Side-chain changes in a minibinder against HU-beta

The target was DNA-binding protein HU-beta from Alicyclobacillus.

Target sequence: MTKEELLREVESRCGEKSAVVHRVVQALIETMSDAVSQGERVPLVPFGIFEPVERAARLCRNPKTGEFMEVPAYQSVRFKLSKKLKTRVN

Starting binder sequence: SEKEELIENYRFLEKEYKKIEKLAKKEKDPERKKELESELDDYRFVLLIFLLFIERAKKEEAAANQ

In silico complex, binder last:
Amino acid sequence: MTKEELLREVESRCGEKSAVVHRVVQALIETMSDAVSQGERVPLVPFGIFEPVERAARLCRNPKTGEFMEVPAYQSVRFKLSKKLKTRVN
Amino acid sequence: SEKEELIENYRFLEKEYKKIEKLAKKEKDPERKKELESELDDYRFVLLIFLLFIERAKKEEAAANQ
């Protein structure tokens, strides 16, 4: 299922113009991403929750020079699936 | 990586969506069918959110490699 197919479904459900739907959806994603980057948890019931996770600093090899370089710790986004979804096998 | 974890979750949710889609198609009880179709709408929204987060993660990865 593609982004454009999903956006078309949203347009059909709400009856708004495509340009309006695209702007609203993009604003929603940016808002959710900013919130999680600030340390907030963003639930999407019943599916799970977007939450911040810190990725540890690590050493990576520079492929051009062969020298190790430090990648600093950074904040990232993770989605934790709800237990109800994991147990909903049938 | 963030991108890879998001894709894994997307694949799981898409797989569950397809299972529910088959159930809704076969369901004869109109009240139950309506519940399944409502659940499908919720999945479509979540799948869209994931595709947009994945797109964002890909753009961030490409920018970091410049």
């Amino acid at each position: 299922m593609t982004k454009e197919e999903l956006l078309r479904e949203v347009e059909s459900r709400c009856g708004e113009k495509s340009a309006v739907v695209h702007r609203v959806v993009q604003a929603l994603i940016e808002t959710m991403s900013d919130a999680v980057s600030q340390g907030e948890r963003v639930p999407l019931v019943p599916f799970g929750i977007f939450e911040p996770v810190e990725r540890a600093a690590r050493l990576c090899r520079n492929p051009k020079t062969g020298e190790f370089m430090e990648v600093p710790a950074y904040q990232s986004v993770r989605f934790k699936l709800s237990k109800k979804l994991k147990t909903r096998v049938n | 990586s963030e991108k890879e974890e998001l894709i894994e979750n997307y694949r799981f949710l898409e797989k569950e969506y397809k299972k529910i889609e088959k159930l809704a198609k076969k369901e004869k009880d109109p009240e139950r069918k309506k519940e399944l179709e409502s659940e499908l709408d919720d999945y479509r929204f979540v799948l869209l959110i994931f595709l947009l987060f994945i797109e964002r993660a890909k753009k961030e990865e490409a920018a970091a490699n410049q």

All structures and binding outcomes here were predicted by computation, and none came from an assay.

Benchmarked against the starting design, the first trial, F12V+D41Y+R44Y, ranked about equally for predicted binding. Binder Y41 gave up a salt bridge to target R13 but packed against V10 and R13, while binder Y44 added target M1. Binder V12 kept target L81 and exchanged L85 for V89. Gains and losses may have cancelled, and the starting design remained the current lead.

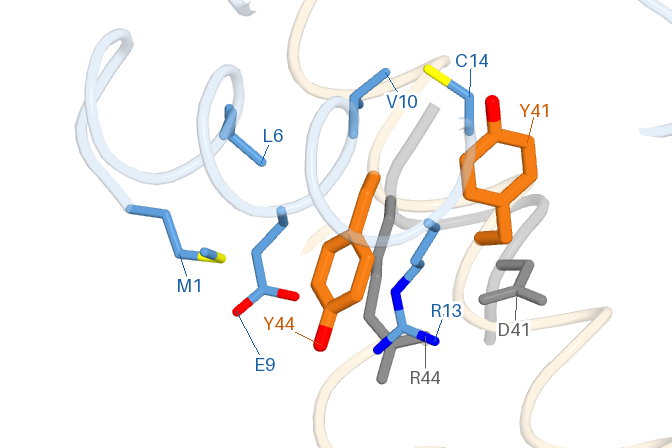
R44Y and D41Y beside target M1, L6, E9, V10 and R13, with old side chains gray, new ones orange and target residues blue. In every panel, a dashed line is a polar contact in that particular model; the text goes by what most predictions agree on, which may be fewer bonds.

With E2L+V46M+F50L, predicted affinity increased, and this variant became the current lead. Binder V46 had touched only target F47, whereas methionine also reached L44, F50 and F79, plausibly filling that hydrophobic patch better. The smaller binder L50 kept target F79 but released F50. Binder position 2 traded a hydrogen bond to target S76 and contact with V77 for packing against V53 and R55.

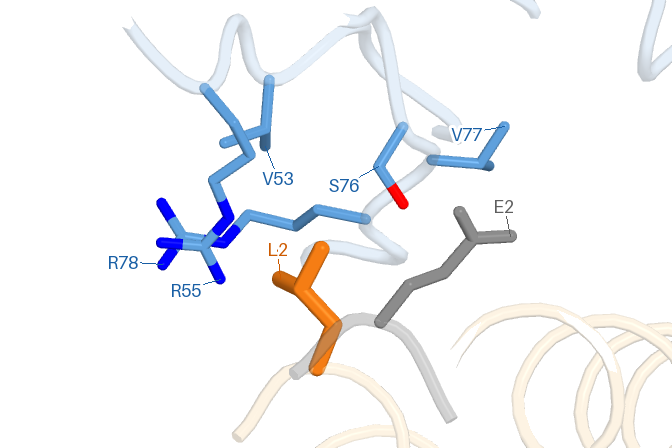
E2L beside target V53, R55, S76, V77 and R78.

For Y43I+M46F+L48D+L51D, the computed outcome was strongly negative, and the binder could not be placed reliably. Binder L48 had rested against target L6, L7 and V25, so burying a carboxylate there was probably costly, although the other changes may have contributed.

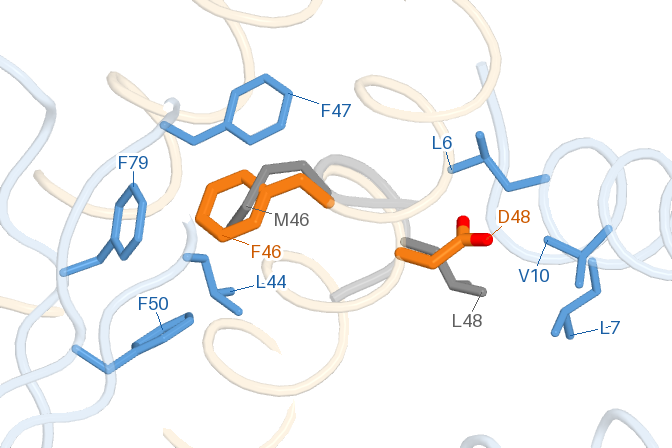
M46F and L48D laid onto the earlier design's pose, near target L6, L7, L44, F47, F50 and F79.

In the L6M+N9D+E16L+E60Q variant, predicted recognition of the target improved, making it the current lead. Binder M6 settled against target F79, which leucine had only grazed, and binder L16 met target L85. Binder D9 lost a hydrogen bond to the target F79 backbone but added L81, and binder position 60 lost its bond to target S76. The extra nonpolar packing seemingly outweighed those losses.

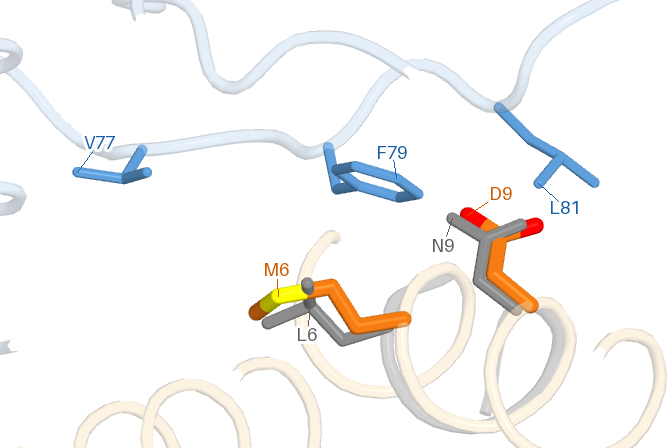
N9D and L6M beside target V77, F79 and L81.

Applied to the current lead, Y10F+L52I favored binding in the model and was carried forward. Binder F10 lost the hydrogen bond to the target M1 backbone, while binder I52 kept leucine's partners, target K3 and I29. Neither explained the gain, though elsewhere binder R44 formed a salt bridge with target E9 and binder L47 met target L6.

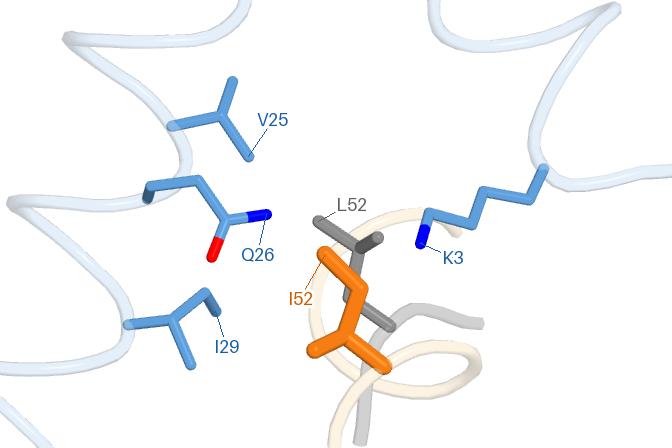
L52I beside target K3, V25, Q26 and I29.

Set against the current lead, M46V+F53M+Q60A ranked lower for predicted binding. Binder V46 retreated to target F47 alone, and binder M53 lost target I29 and M32. Binder Q60, which by now lay against target Y74 and hydrogen-bonded to S76 and the Q75 backbone, lost all of this as alanine. Each change thinned the interface, so none could be singled out.

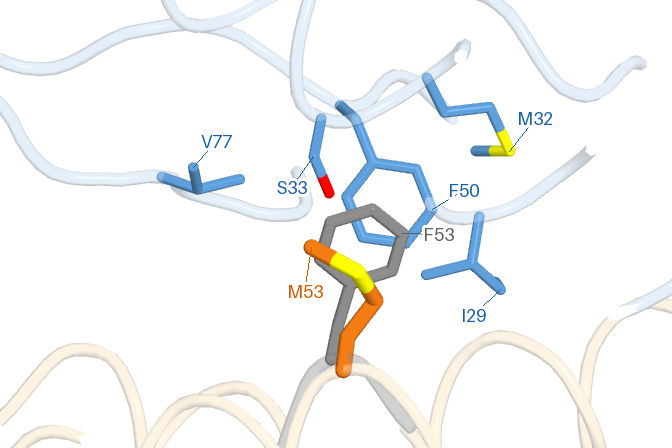
F53M among target I29, M32, S33, F50 and V77.

The L16V+R44K+M46R variant's predicted affinity fell sharply. Binder K44 preserved the salt bridge to target E9, but binder V16 no longer reached target L85. Binder R46 hydrogen-bonded to the target V45 backbone while abandoning F50 and F79. A charge in that hydrophobic patch seemed the likeliest cost.

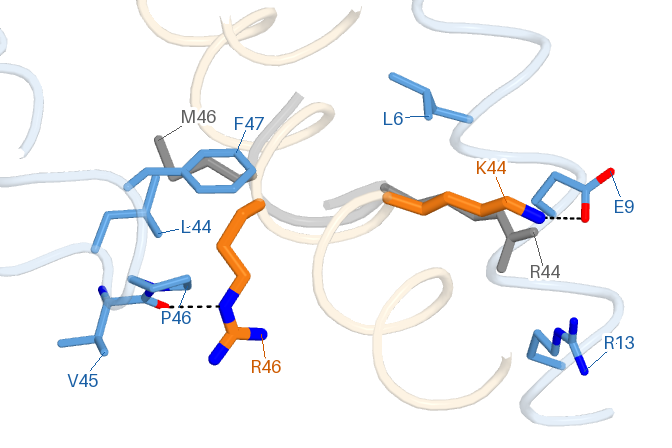
M46R and R44K near target L6, E9, L44, V45 and F47.

Computed against the current lead, E39V+L47N came out negative for binding. Valine removed the salt bridge between binder E39 and target R88, and polar binder N47 only brushed target L6, where leucine had packed. Either loss could have mattered.

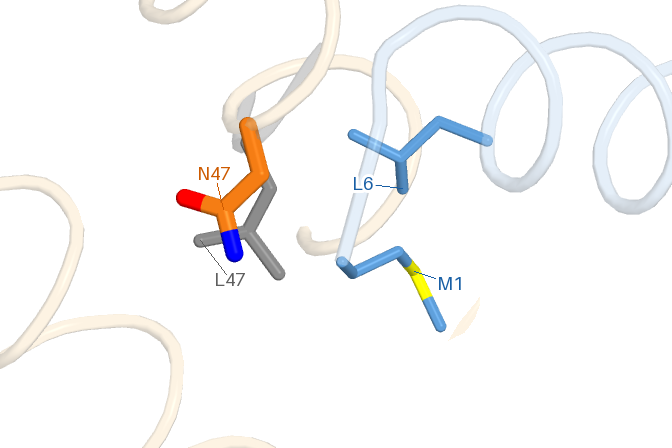
L47N beside target M1 and L6.

With D9Y+F10M+D42V+L50M, predicted recognition was far poorer, and no dependable pose emerged to explain it. Binder D9 and L50 had both touched target F79, so a bulkier and a longer side chain may have crowded that spot.

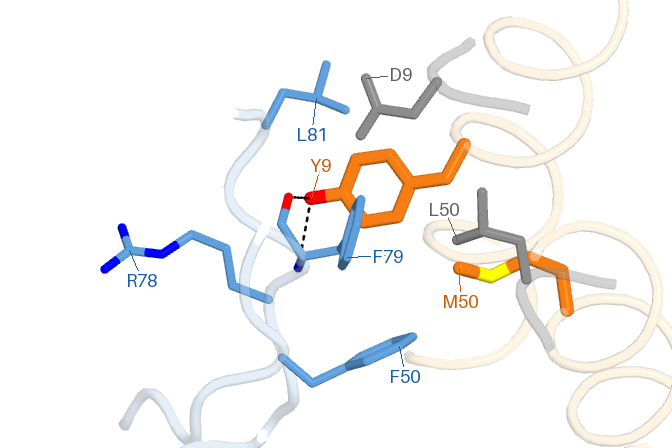
D9Y and L50M near target F50, R78, F79 and L81.

Introducing L16F+L50V+Q66L disfavored modelled binding. Binder F16 shifted from target L85 toward R88, the shorter binder V50 lost target F50, and binder L66 merely skimmed target N62 and M69. Leucine may have fitted the nonpolar surfaces at binder positions 16 and 50 more closely.

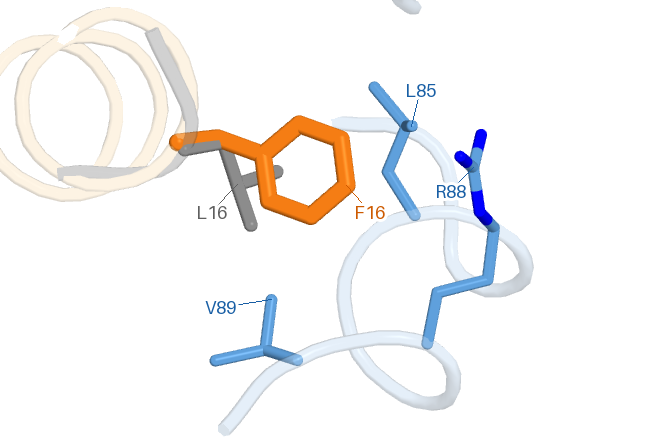
L16F beside target L85, R88 and V89.

Compared with the current lead, L50I+R56S ranked lower for predicted binding. Like valine, the beta-branched binder I50 held target F79 but missed F50. Binder S56 was apparently too short to replace arginine, which had lain along target I29 and formed a salt bridge with E30.

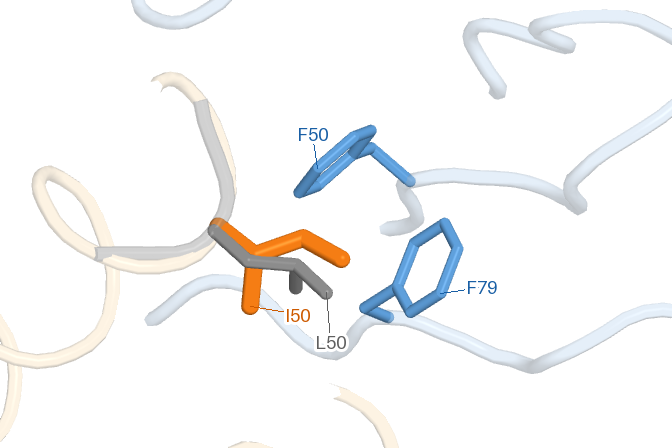
L50I beside target F50 and F79.

For M6Q+L48Y+Q60M+N65F, expected affinity dropped steeply, and the binder's placement became uncertain. Tyrosine may have been too large for the space binder L48 occupied among target L6, L7 and V25. The changes also removed the groups through which binder Q60 and N65 had hydrogen-bonded to the target.

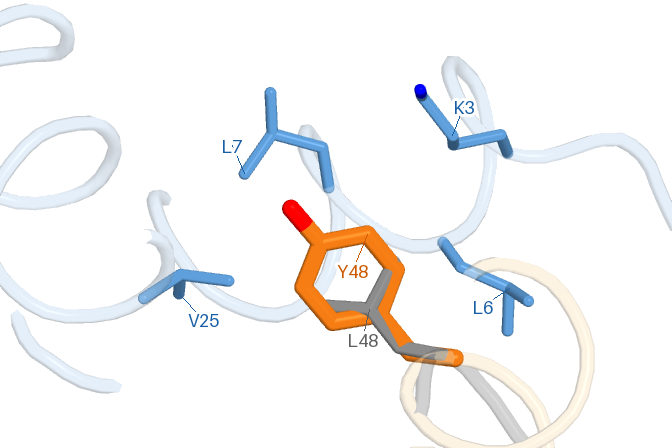
L48Y near target K3, L6, L7 and V25.

The computed outcome of K3S+K22R+A64I was positive, and it became the current lead. Binder A64 had touched target Y74, and the larger isoleucine also reached V71. Binder positions 3 and 22 made no lasting target contact before or after. The added packing was thus a plausible cause, though it was not tested alone.

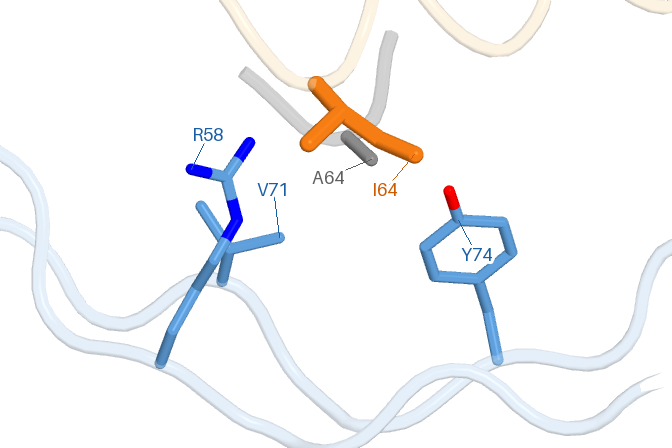
A64I beside target R58, V71 and Y74.

In the F12E+L13F+I64Y variant, modelled recognition was much poorer. Binder F13 added target F79 and L85, and binder Y64 added target R55, R58 and a hydrogen bond to the A56 backbone. However, binder F12 had covered target L81, L85, K86 and V89, and glutamate kept only V89. Replacing that ring with a charge may have outweighed the gains, or the larger aromatics may have fitted poorly.

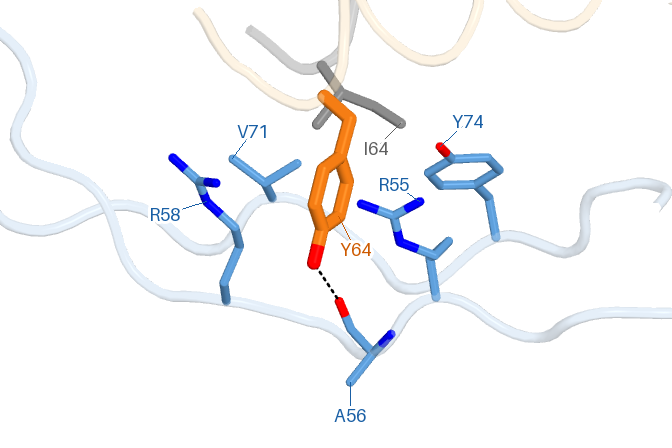
I64Y among target R55, A56, R58, V71 and Y74.

Made on the current lead, L2Y+F12R was predicted to disfavor binding. Binder Y2 lost target R55. Binder R12 lost target L85 and brought its positive charge near K86, again suggesting that this site preferred a nonpolar partner.

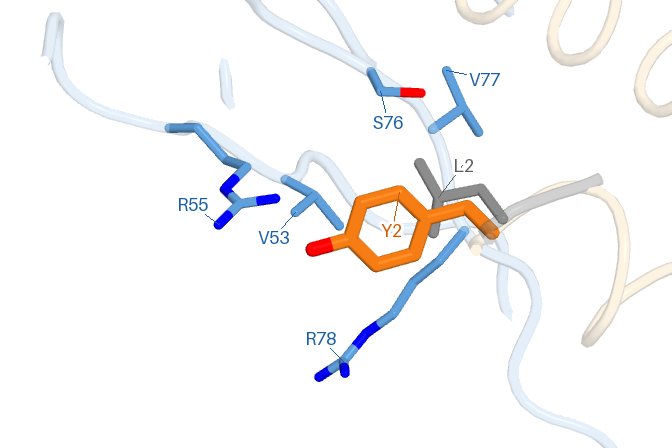
L2Y beside target V53, R55 and R78.

Benchmarked against the current lead, E55Q+Q60N ranked lower for computed binding. Neutral binder Q55 lost the salt bridge to target K3, and binder N60, a methylene shorter than glutamine, no longer engaged target Y74, Q75 or S76. Even conservative changes in charge and reach appeared costly.

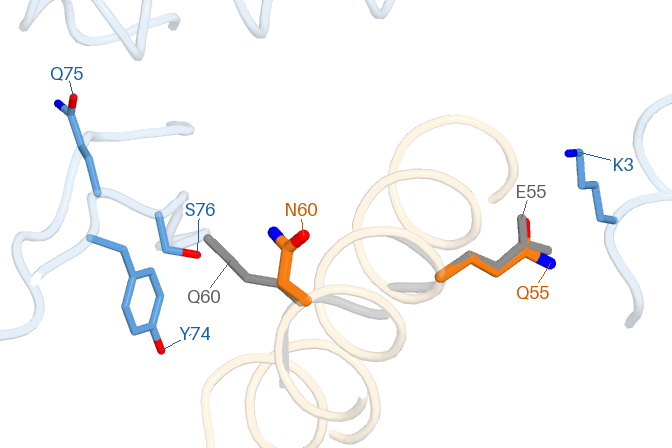
Q60N and E55Q with target K3, Y74, Q75 and S76.

The M6F+E55A+Q66H variant's predicted affinity decreased. Binder F6 added target R78 to F79, but binder I49 and L50 lost some packing, perhaps displaced by the ring. Binder A55 could not pair with target K3, and binder H66 lost a marginal contact with target M69.

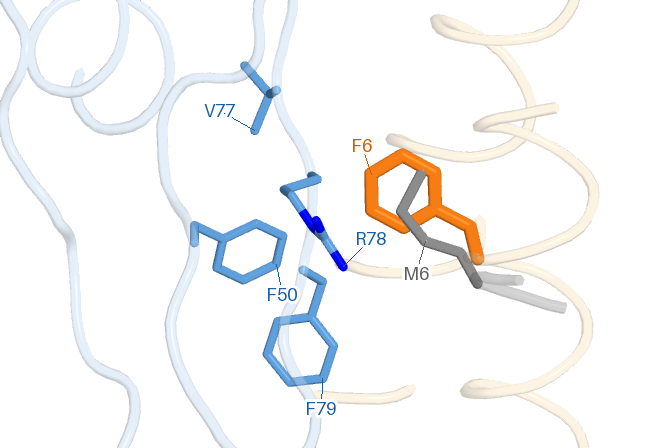
M6F beside target F50, V77, R78 and F79.

The best design came from the thirteenth trial and carried E2L+K3S+L6M+N9D+Y10F+E16L+K22R+V46M+F50L+L52I+E60Q+A64I. It ranked far above the start for predicted binding, with a confidently modelled interface.

Final binder sequence: SLSEEMIEDFRFLEKLYKKIERLAKKEKDPERKKELESELDDYRFMLLILLIFIERAKKQEAAINQ

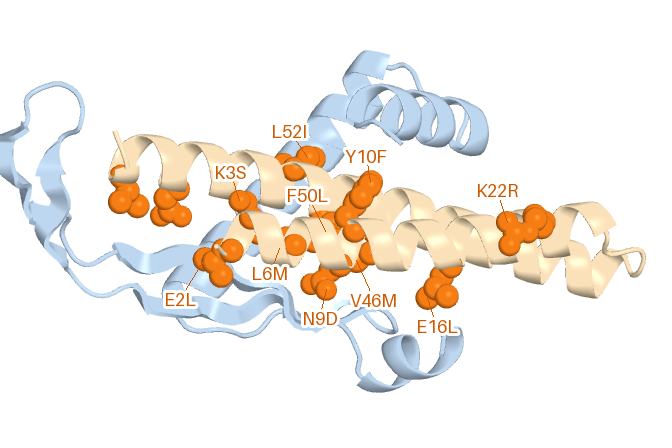
The final complex, with the target pale blue, the binder pale orange and side chains that differ from the start as orange spheres.

Because changes came in groups, the preferences of single positions remained inferences. The predictions favored a hydrophobic face on the binder's second helix: flexible M46 against target L44, F47, F50 and F79, binder L48 against target L6, L7 and V25, and binder I49, L50 and F53 across target I29, M32, F50 and F79. On the first helix, they favored nonpolar binder M6, F12, L13 and L16 over target F79, L81, L85 and V89. Toward the ends, aliphatic binder L2 suited target V53, and binder I64 suited target V71 and Y74.

Around that core, the predictions favored polar side chains with suitable charge and length: binder E55 for target K3, binder R56 for target E30, and binder Q60 for target Q75 and S76. They went against variants that put charge at binder positions 12, 46 or 48, aromatic bulk at 46 or 48, or beta-branching at 50, and against those that shortened or neutralized the polar contacts at the rim.